A tryptophan on a short helix, flanked by an arginine, marked this site on an avidin family protein from Bradyrhizobium. The binder was an antibody Fv, numbered here sequentially along each chain. All structures and binding outcomes were computer predictions, and none was measured.

Target sequence: MTWVGKWQNQYGSIVEITSEADGRIEGTFRTALADSGFYGQTVPIVGLHQGNCIGFSSVGSSAAGDRVVSYAGLLRDGKMETAWFVVSDKALVAAGEGEPATLKPLNWWRAVTTSIDTFERVM

Starting Fv: VH: EVQLVQSGAEVKKPGSSVKVSCKASGGTSKVPLISWVRQAPGQGLEWMGVIAFKVNKANYAQKFQGRVTITADESTSTAYMELSSLRSEDTAVYYCARERYINRALDSWGQGTLVTVSS VL: NFMLTQPHSVSESPGKTVTISCTRSSGSFNYQYLQWYQQRPGSAPTTVIYEDDERPSGVPDRFSGSIDSSSNSASLTISGLKTEDEADYYCQSYDIYNQAVVFGGGTKLTVL

A model of the two together, with the target as the first chain:
């Protein structure tokens, strides 16, 4: 199987792909990064694959609002090289001392953030 | 409150190596990423690389690839930066800092370690 | 690769307002946050602005940040200047292709 299994990125976060049947991807994601909006959660992923190309997404909701993360990846030399995009419509803003945090709408150019993750298989 | 405490100043000869430590007091749960930044006298800030404690894997600035080795020991909450083949232009203050993943800010800095390279 | 360009120095009188610019040489500030750091002589840098325009706890509200995406520039504005604001200021962003933090060259602020 090309995709099924556990994959760990350069920060320790885990994608576990449980099915690749019929060109589909199913599995879960858990971040190792405490400043992620997904921290402490194992969330489902769904997606598609063709050849060495893969794409998958997950959704989340927290005190910081709703978000979608999508990965686009390529299997190369035994690694899943990915670019990801997170879309969030709001951000949590620290309040003054003794006040609860508030939400602010994000400007268009900040509603989407992106980076690159490299995943390697884990035993 | 996250505090990063670095090892003390060092004087080195050209051609040798230096290893600077950075301890994250209060553990690694709030410090998943440590970046290393240097500043030569009278100069600006220069990013050297970053390490993730959980996997002990580093990513390096292209300029330092091959000369710098960044490692981490999660059990002691300590990161290390080793720079080899030292030259006089490596004289600088070396900082460690907590790097945030989402915004890539360096929001907590160690006190700095002066490394002087002289013959 | 891109560079962040800052003026080498700026000066202004106490009580006045100064703006320090940070211009990206290529590509866009879109999708990557911009930070500002203050560094006093002999000390480590400290954050005065993160995520373009947010202030950490303890930073006075006379410090503000902004992004002008049409001119590909960022600004740190300090109003009501005080002598303790005299320091070096650095902007910082992130290069996703090289997976590297990028600093501006720094600006020396003198309060005369």
């Amino acid at each position: 199987m090309t995709w099924v299994g556990k994959w760990q990125n350069q920060y320790g976060s885990i994608v576990e792909i449980t099915s690749e049947a019929d060109g589909r991807i199913e599995g879960t994601f858990r971040t190792a990064l405490a400043d992620s909006g997904f921290y402490g959660q194992t969330v489902p992923i769904v997606g598609l694959h063709q050849g060495n190309c893969i794409g998958f997404s997950s959704v989340g909701s927290s005190a910081a609002g709703d978000r979608v993360v999508s990965y686009a990846g390529l299997l190369r030399d035994g690694k899943m090289e990915t670019a990801w995009f997170v879309v969030s419509d709001k951000a949590l803003v620290a309040a003054g001392e003794g006040e609860p945090a508030t939400l602010k709408p994000l400007n268009w150019w900040r509603a989407v953030t992106t980076s690159i993750d490299t995943f390697e298989r884990v035993m | 409150e996250v505090q990063l405490v670095q090892s003390g100043a060092e004087v080195k000869k050209p051609g040798s190596s230096v290893k600077v430590s950075c301890k994250a007091s209060g553990g690694t749960s709030k410090v998943p990423l440590i970046s290393w930044v240097r500043q030569a006298p009278g100069q600006g800030l220069e990013w050297m690389g970053v390490i993730a404690f959980k996997v002990n894997k580093a990513n390096y600035a292209q300029k330092f690839q091959g000369r710098v080795t960044i490692t981490a020991d999660e059990s002691t909450s300590t990161a290390y930066m080793e720079l080899s083949s030292l030259r006089s232009e490596d004289t600088a203050v070396y900082y460690c800092a907590r790097e945030r993943y989402i915004n890539r800010a360096l929001d907590s800095w160690g006190q700095g370690t002066l490394v002087t390279v002289s013959s | 690769n891109f560079m962040l360009t800052q003026p080498h120095s700026v000066s202004e009188s106490p009580g006045k307002t100064v703006t320090i610019s940070c211009t990206r040489s290529s590509g866009s500030f879109n999708y990557q946050y911009l930070q500002w750091y203050q560094q006093r002589p002999g000390s480590a840098p400290t954050t005065v602005i993160y995520e373009d325009d947010e202030r950490p706890s303890g930073v006075p509200d006379r410090f503000s940040g902004s992004i002008d995406s049409s001119s590909n520039s960022a600004s740190l504005t300090i109003s009501g200047l005080k002598t303790e604001d005299e320091a070096d200021y650095y902007c910082q962003s992130y290069d996703i292709y090289n997976q590297a933090v990028v600093f501006g060259g720094g600006t020396k602020l003198t309060v005369l």

The light chain lay against target Trp109 and Arg110 and the strand after them, while the heavy chain covered the loops bearing target Tyr11 and Asp35. Each mutant was compared with its parent, the best design up to that point.

Per the model, heavy Val55Thr probably raised affinity. In CDR-H2, valine had rested against target Gln8, Gln10 and Tyr11. Threonine stayed against Gln10 and Tyr11 and added a hydrogen bond to the Gln10 backbone, suggesting that a hydroxyl on a similarly sized side chain suited this loop. The replacement was kept.

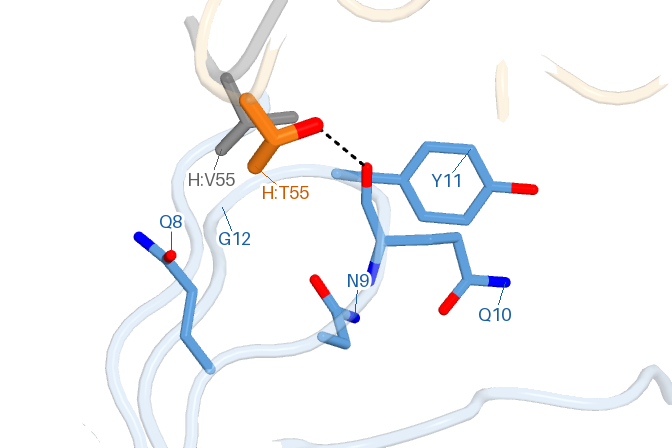
Heavy Val55Thr, with the old side chain gray, the new one orange and target Gln8 through Gly12 blue. Each close-up shows one of several predicted models, with close polar atoms joined by dashes; the text follows the consensus of the predictions, so the two can differ.

With light Asn30Arg swapped in, the Fv became a stronger predicted binder and the new parent. Both residues at this CDR-L1 position lay against target Trp109. Light Phe29 now joined them there, while light Ile96 and Gln99 lost touch with target Thr114 and Ile116, respectively. Arginine can stack its flat, charged end on an indole ring, which may explain the gain.

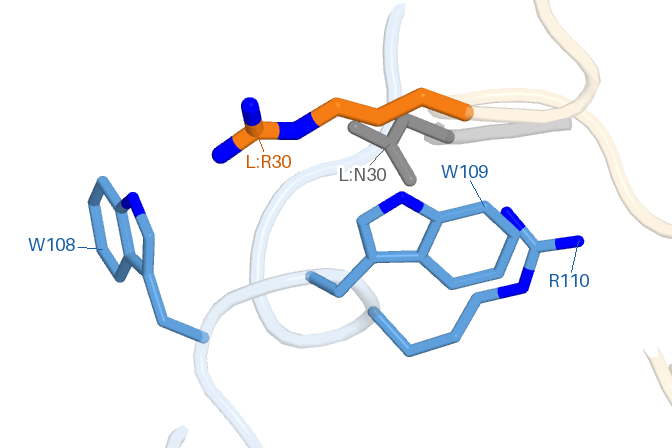
Light Asn30Arg beside target Trp108, Trp109 and Arg110.

The heavy Arg104Leu mutant was expected to bind far more weakly than the parent and was discarded. This CDR-H3 arginine had donated hydrogen bonds to target Tyr11 and Ser115, which a leucine side chain cannot do. The mutant could not be placed reliably on the target, so the loss of those bonds was only a likely cause.

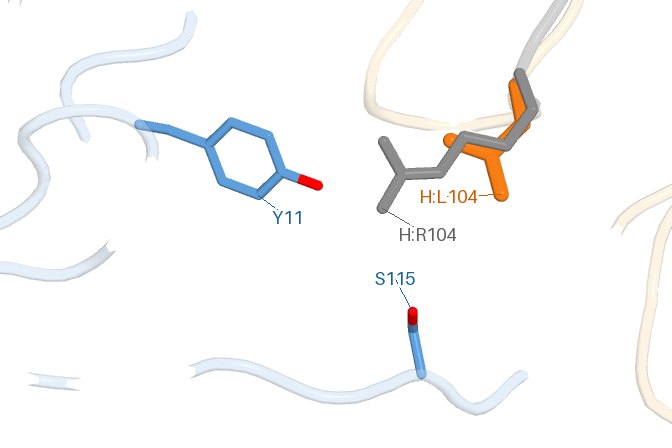
Heavy Arg104Leu with target Tyr11 and Ser115.

As for heavy Tyr101His, modelled binding improved, and the replacement was carried forward. Histidine preserved this CDR-H3 position's packing against target Tyr11, Leu33 and Trp84 but gave up hydrogen bonds to target Asp35, Trp84 and Asp117. Light Ile96 regained target Thr114, and light Tyr33 left target Thr113. The smaller ring may have fitted more easily, though the contacts alone did not explain the gain.

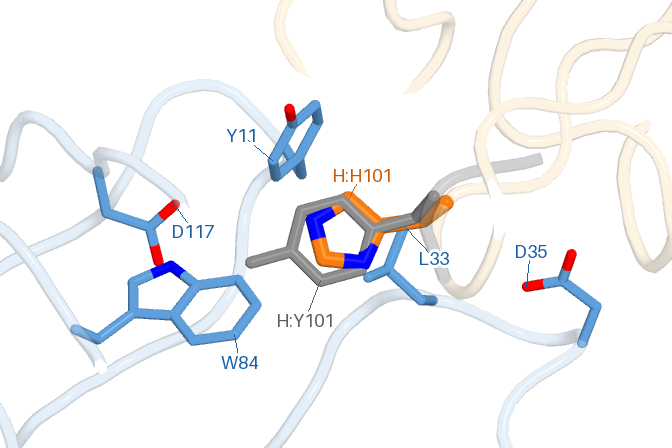
Heavy Tyr101His among target Tyr11, Leu33, Asp35, Trp84 and Asp117.

The prediction for heavy Glu99Leu with heavy Ala105Glu was essentially no change in binding. Neither CDR-H3 position touched the target consistently before or after, which probably explained why altering their charges mattered little. Heavy Leu33 picked up a contact with target Leu33, but the parent was retained.

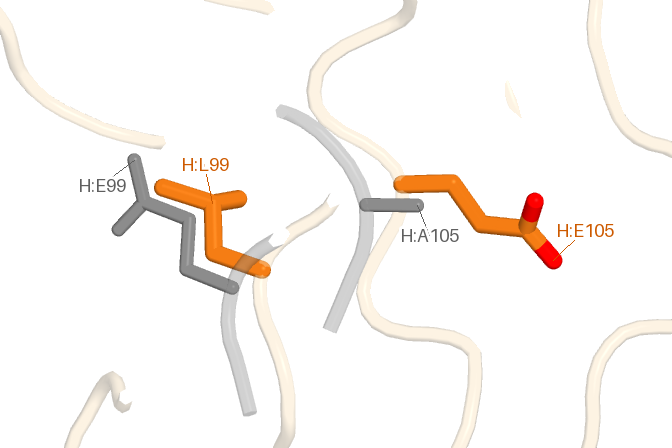
Heavy Glu99Leu and Ala105Glu, with no target residue near enough to be shown.

Light Tyr31Ala, according to the model, lowered affinity sharply and was dropped. The CDR-L1 tyrosine had lain across target Val112 and Thr114, whereas alanine only grazed target Arg110. Light Ser69 also parted from target Trp109. Removing the ring presumably left the strand uncovered.

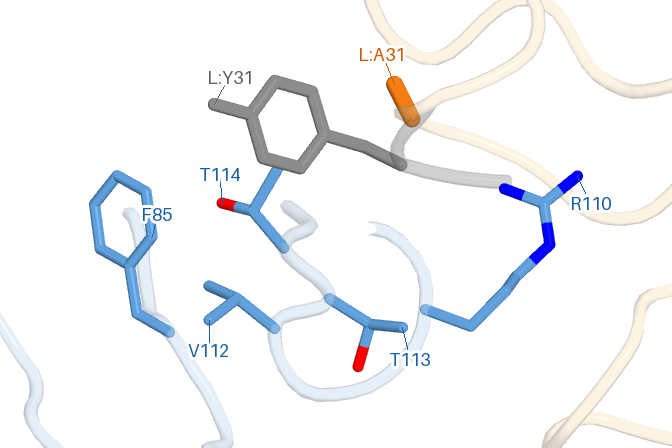
Light Tyr31Ala near target Phe85, Arg110 and Val112 through Thr114.

Introducing heavy Ala105Glu and light Ile96Val together gave a stronger computed binder, and both were kept. The glutamate made no lasting contact, and the CDR-L3 valine touched target Thr114, Ser115 and Ile116 just as isoleucine had. Elsewhere, light Tyr50 gained a hydrogen bond to the backbone of target Ala94. Neither replacement was tested alone, so neither could be given the credit.

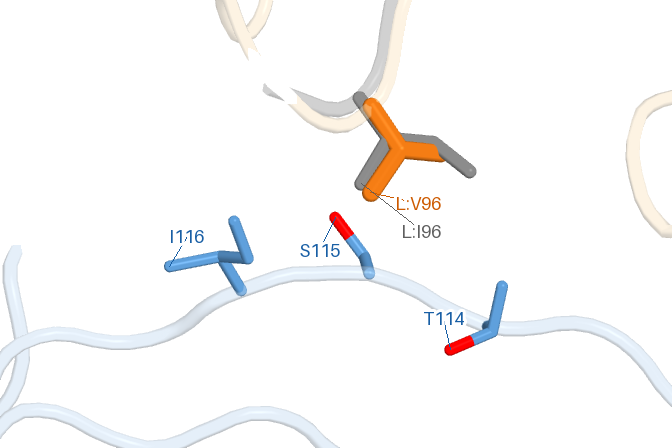
Light Ile96Val against target Thr114, Ser115 and Ile116.

The mutant combining heavy Lys57Gln and light Asp52Tyr was predicted to bind much more weakly than the parent, which stayed in place. In CDR-H2, a salt bridge to target Glu120 gave way to packing against target Gln10. In CDR-L2, a salt bridge to target Arg110 gave way to packing against Trp109 and Arg110, and neighboring CDR-L1 contacts were rearranged. Packing apparently could not stand in for charge pairing, although the cost of each replacement was unresolved.

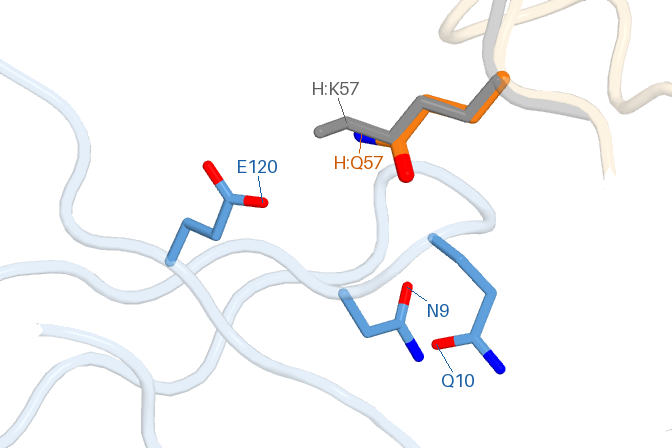
Heavy Lys57Gln with target Asn9, Gln10 and Glu120.

In the case of heavy Ile34Leu, computed binding was about the same, and the replacement was not adopted. Neither isomer at this CDR-H1 position engaged the target steadily. The bond from light Tyr50 to target Ala94 disappeared, suggesting that it contributed little.

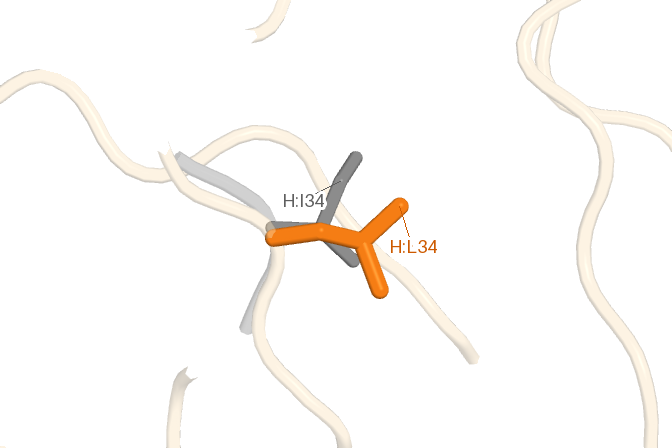
Heavy Ile34Leu, with no target residue within drawing range.

For light Tyr33Ile, the forecast was a large loss of binding, so tyrosine stayed. Isoleucine maintained the contact with target Arg110 and added target Thr113. However, light Phe29 lost its backbone hydrogen bond to Arg110, light Tyr31 left target Thr114, and the light Tyr50 bond was absent. The tyrosine may therefore have braced the rest of CDR-L1.

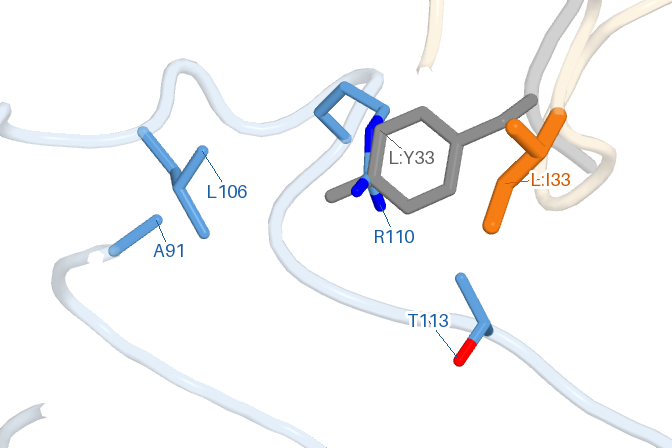
Light Tyr33Ile among target Ala91, Leu106, Arg110 and Thr113.

The model indicated that light Tyr31Met probably reduced affinity, and it was set aside. Methionine reached target Phe85 and Thr113 as well as the tyrosine's partners, Val112 and Thr114, while the light Tyr50 bond again vanished. Taken with the alanine result, this suggested that a flat ring served the strand better than a short or flexible side chain.

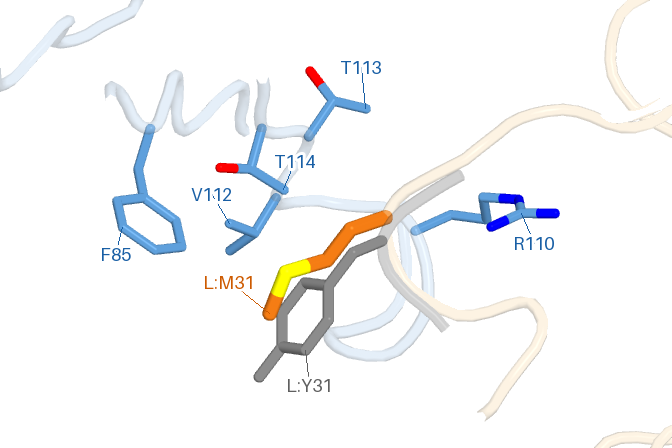
Light Tyr31Met near target Phe85, Arg110 and Val112 through Thr114.

With heavy Thr55Phe in place, the Fv ended up a far weaker predicted binder, and threonine was retained. Phenylalanine touched target Gln8, Asn9 and Gln10 but lacked the backbone hydrogen bond and the Tyr11 contact. Heavy Ala52 also lost target Tyr11, heavy His101 lost target Trp84, and light Tyr50 lost target Ala94. The bulky ring seemed to have unseated the heavy chain.

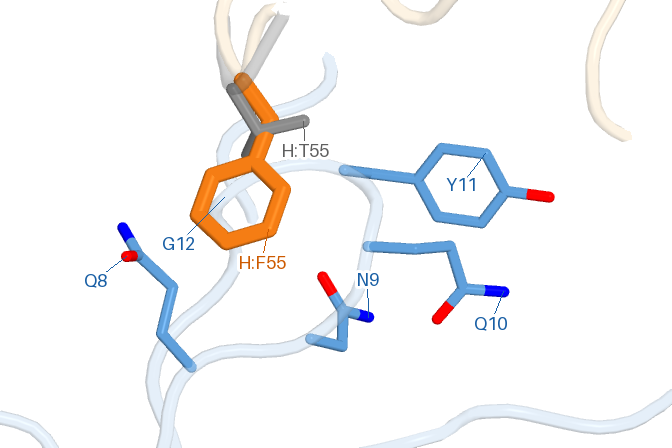
Heavy Thr55Phe beside target Gln8 through Gly12.

The light Arg30Met mutant was expected to show weaker binding than the parent and was not kept. Methionine still lay against target Trp109 and also reached Trp108. Light Tyr31 gained target Phe85, and the light Tyr50 bond was lost. Wider hydrophobic contact apparently did not make up for arginine's charged end.

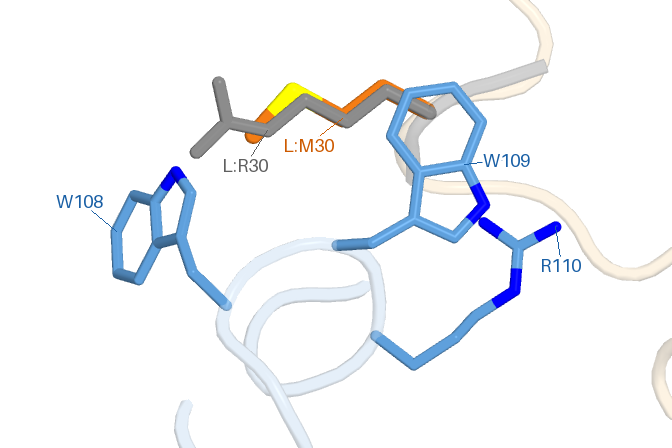
Light Arg30Met beside target Trp108, Trp109 and Arg110.

When heavy His101Tyr was paired with light Arg30Asp, modelled binding suffered greatly, and the parent stood. Tyrosine recovered its hydrogen bonds to target Asp35, Trp84 and Asp117. Aspartate still touched target Trp109, but light Phe29 and Ser69 withdrew from that residue as light Tyr31 formed a backbone hydrogen bond with it. Each replacement removed a previously favored side chain, so both may have contributed.

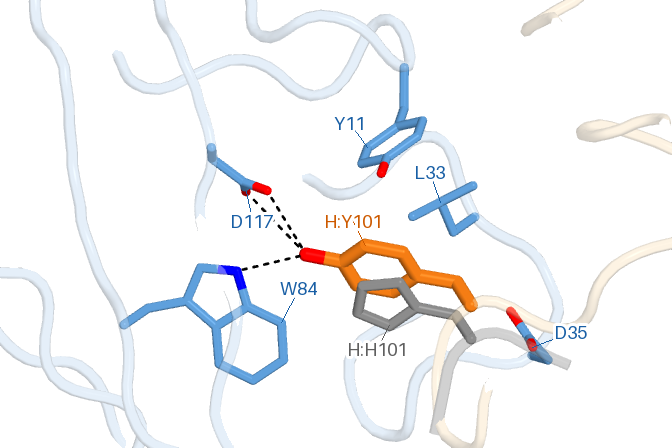
Heavy His101Tyr among target Tyr11, Leu33, Asp35, Trp84 and Asp117.

The prediction for heavy Ile102Arg with light Asp95Glu was a gain in binding, and both were kept. In the parent, neither position had a persistent target contact. The CDR-H3 arginine merely brushed target Ala91, the CDR-L3 glutamate found no steady partner, and heavy Pro32 gained target Asp35. These small shifts neither explained the gain nor showed which replacement produced it.

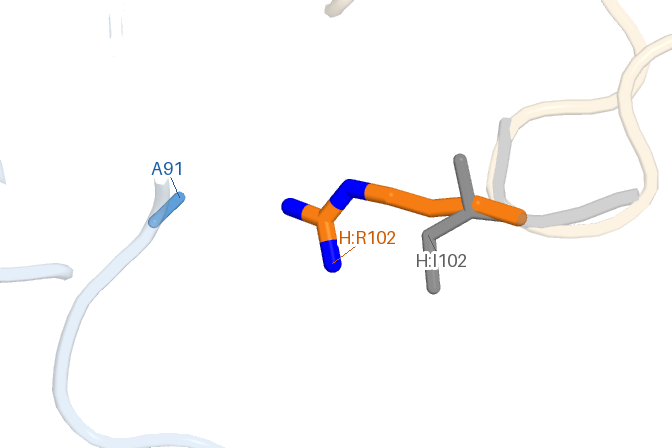
Heavy Ile102Arg near target Ala91.

This last mutant was the best overall and was predicted to bind far better than the starting Fv, through a confidently modelled interface. It carried heavy Val55Thr, Tyr101His, Ile102Arg and Ala105Glu, with light Asn30Arg, Asp95Glu and Ile96Val.

Final Fv: VH: EVQLVQSGAEVKKPGSSVKVSCKASGGTSKVPLISWVRQAPGQGLEWMGVIAFKTNKANYAQKFQGRVTITADESTSTAYMELSSLRSEDTAVYYCARERHRNRELDSWGQGTLVTVSS VL: NFMLTQPHSVSESPGKTVTISCTRSSGSFRYQYLQWYQQRPGSAPTTVIYEDDERPSGVPDRFSGSIDSSSNSASLTISGLKTEDEADYYCQSYEVYNQAVVFGGGTKLTVL

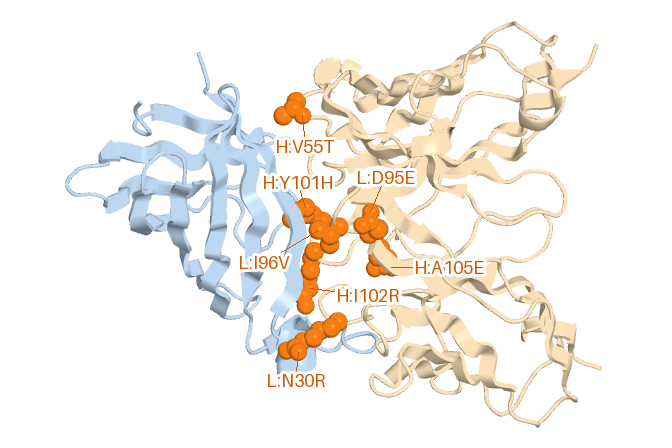
The final complex, with the target pale blue, the Fv pale orange and side chains that differ from the start as orange spheres.

On the light chain, the predictions favored arginine at position 30 against target Trp109, tyrosine at 31 over the target strand from Val112 to Thr114, and tyrosine at 33 beside target Arg110. On the heavy chain, they favored a small hydrogen-bonding residue at 55 next to target Gln10, histidine at 101 against target Tyr11, Leu33 and Trp84, and arginine at 104 bridging target Tyr11 and Ser115. They also favored preserving the salt bridges from heavy Lys57 to target Glu120 and from light Asp52 to target Arg110, though these were tested only together. They disfavored bulk at heavy 55 and aliphatic substitutes for those tyrosines and arginines, even when the substitute touched more of the target.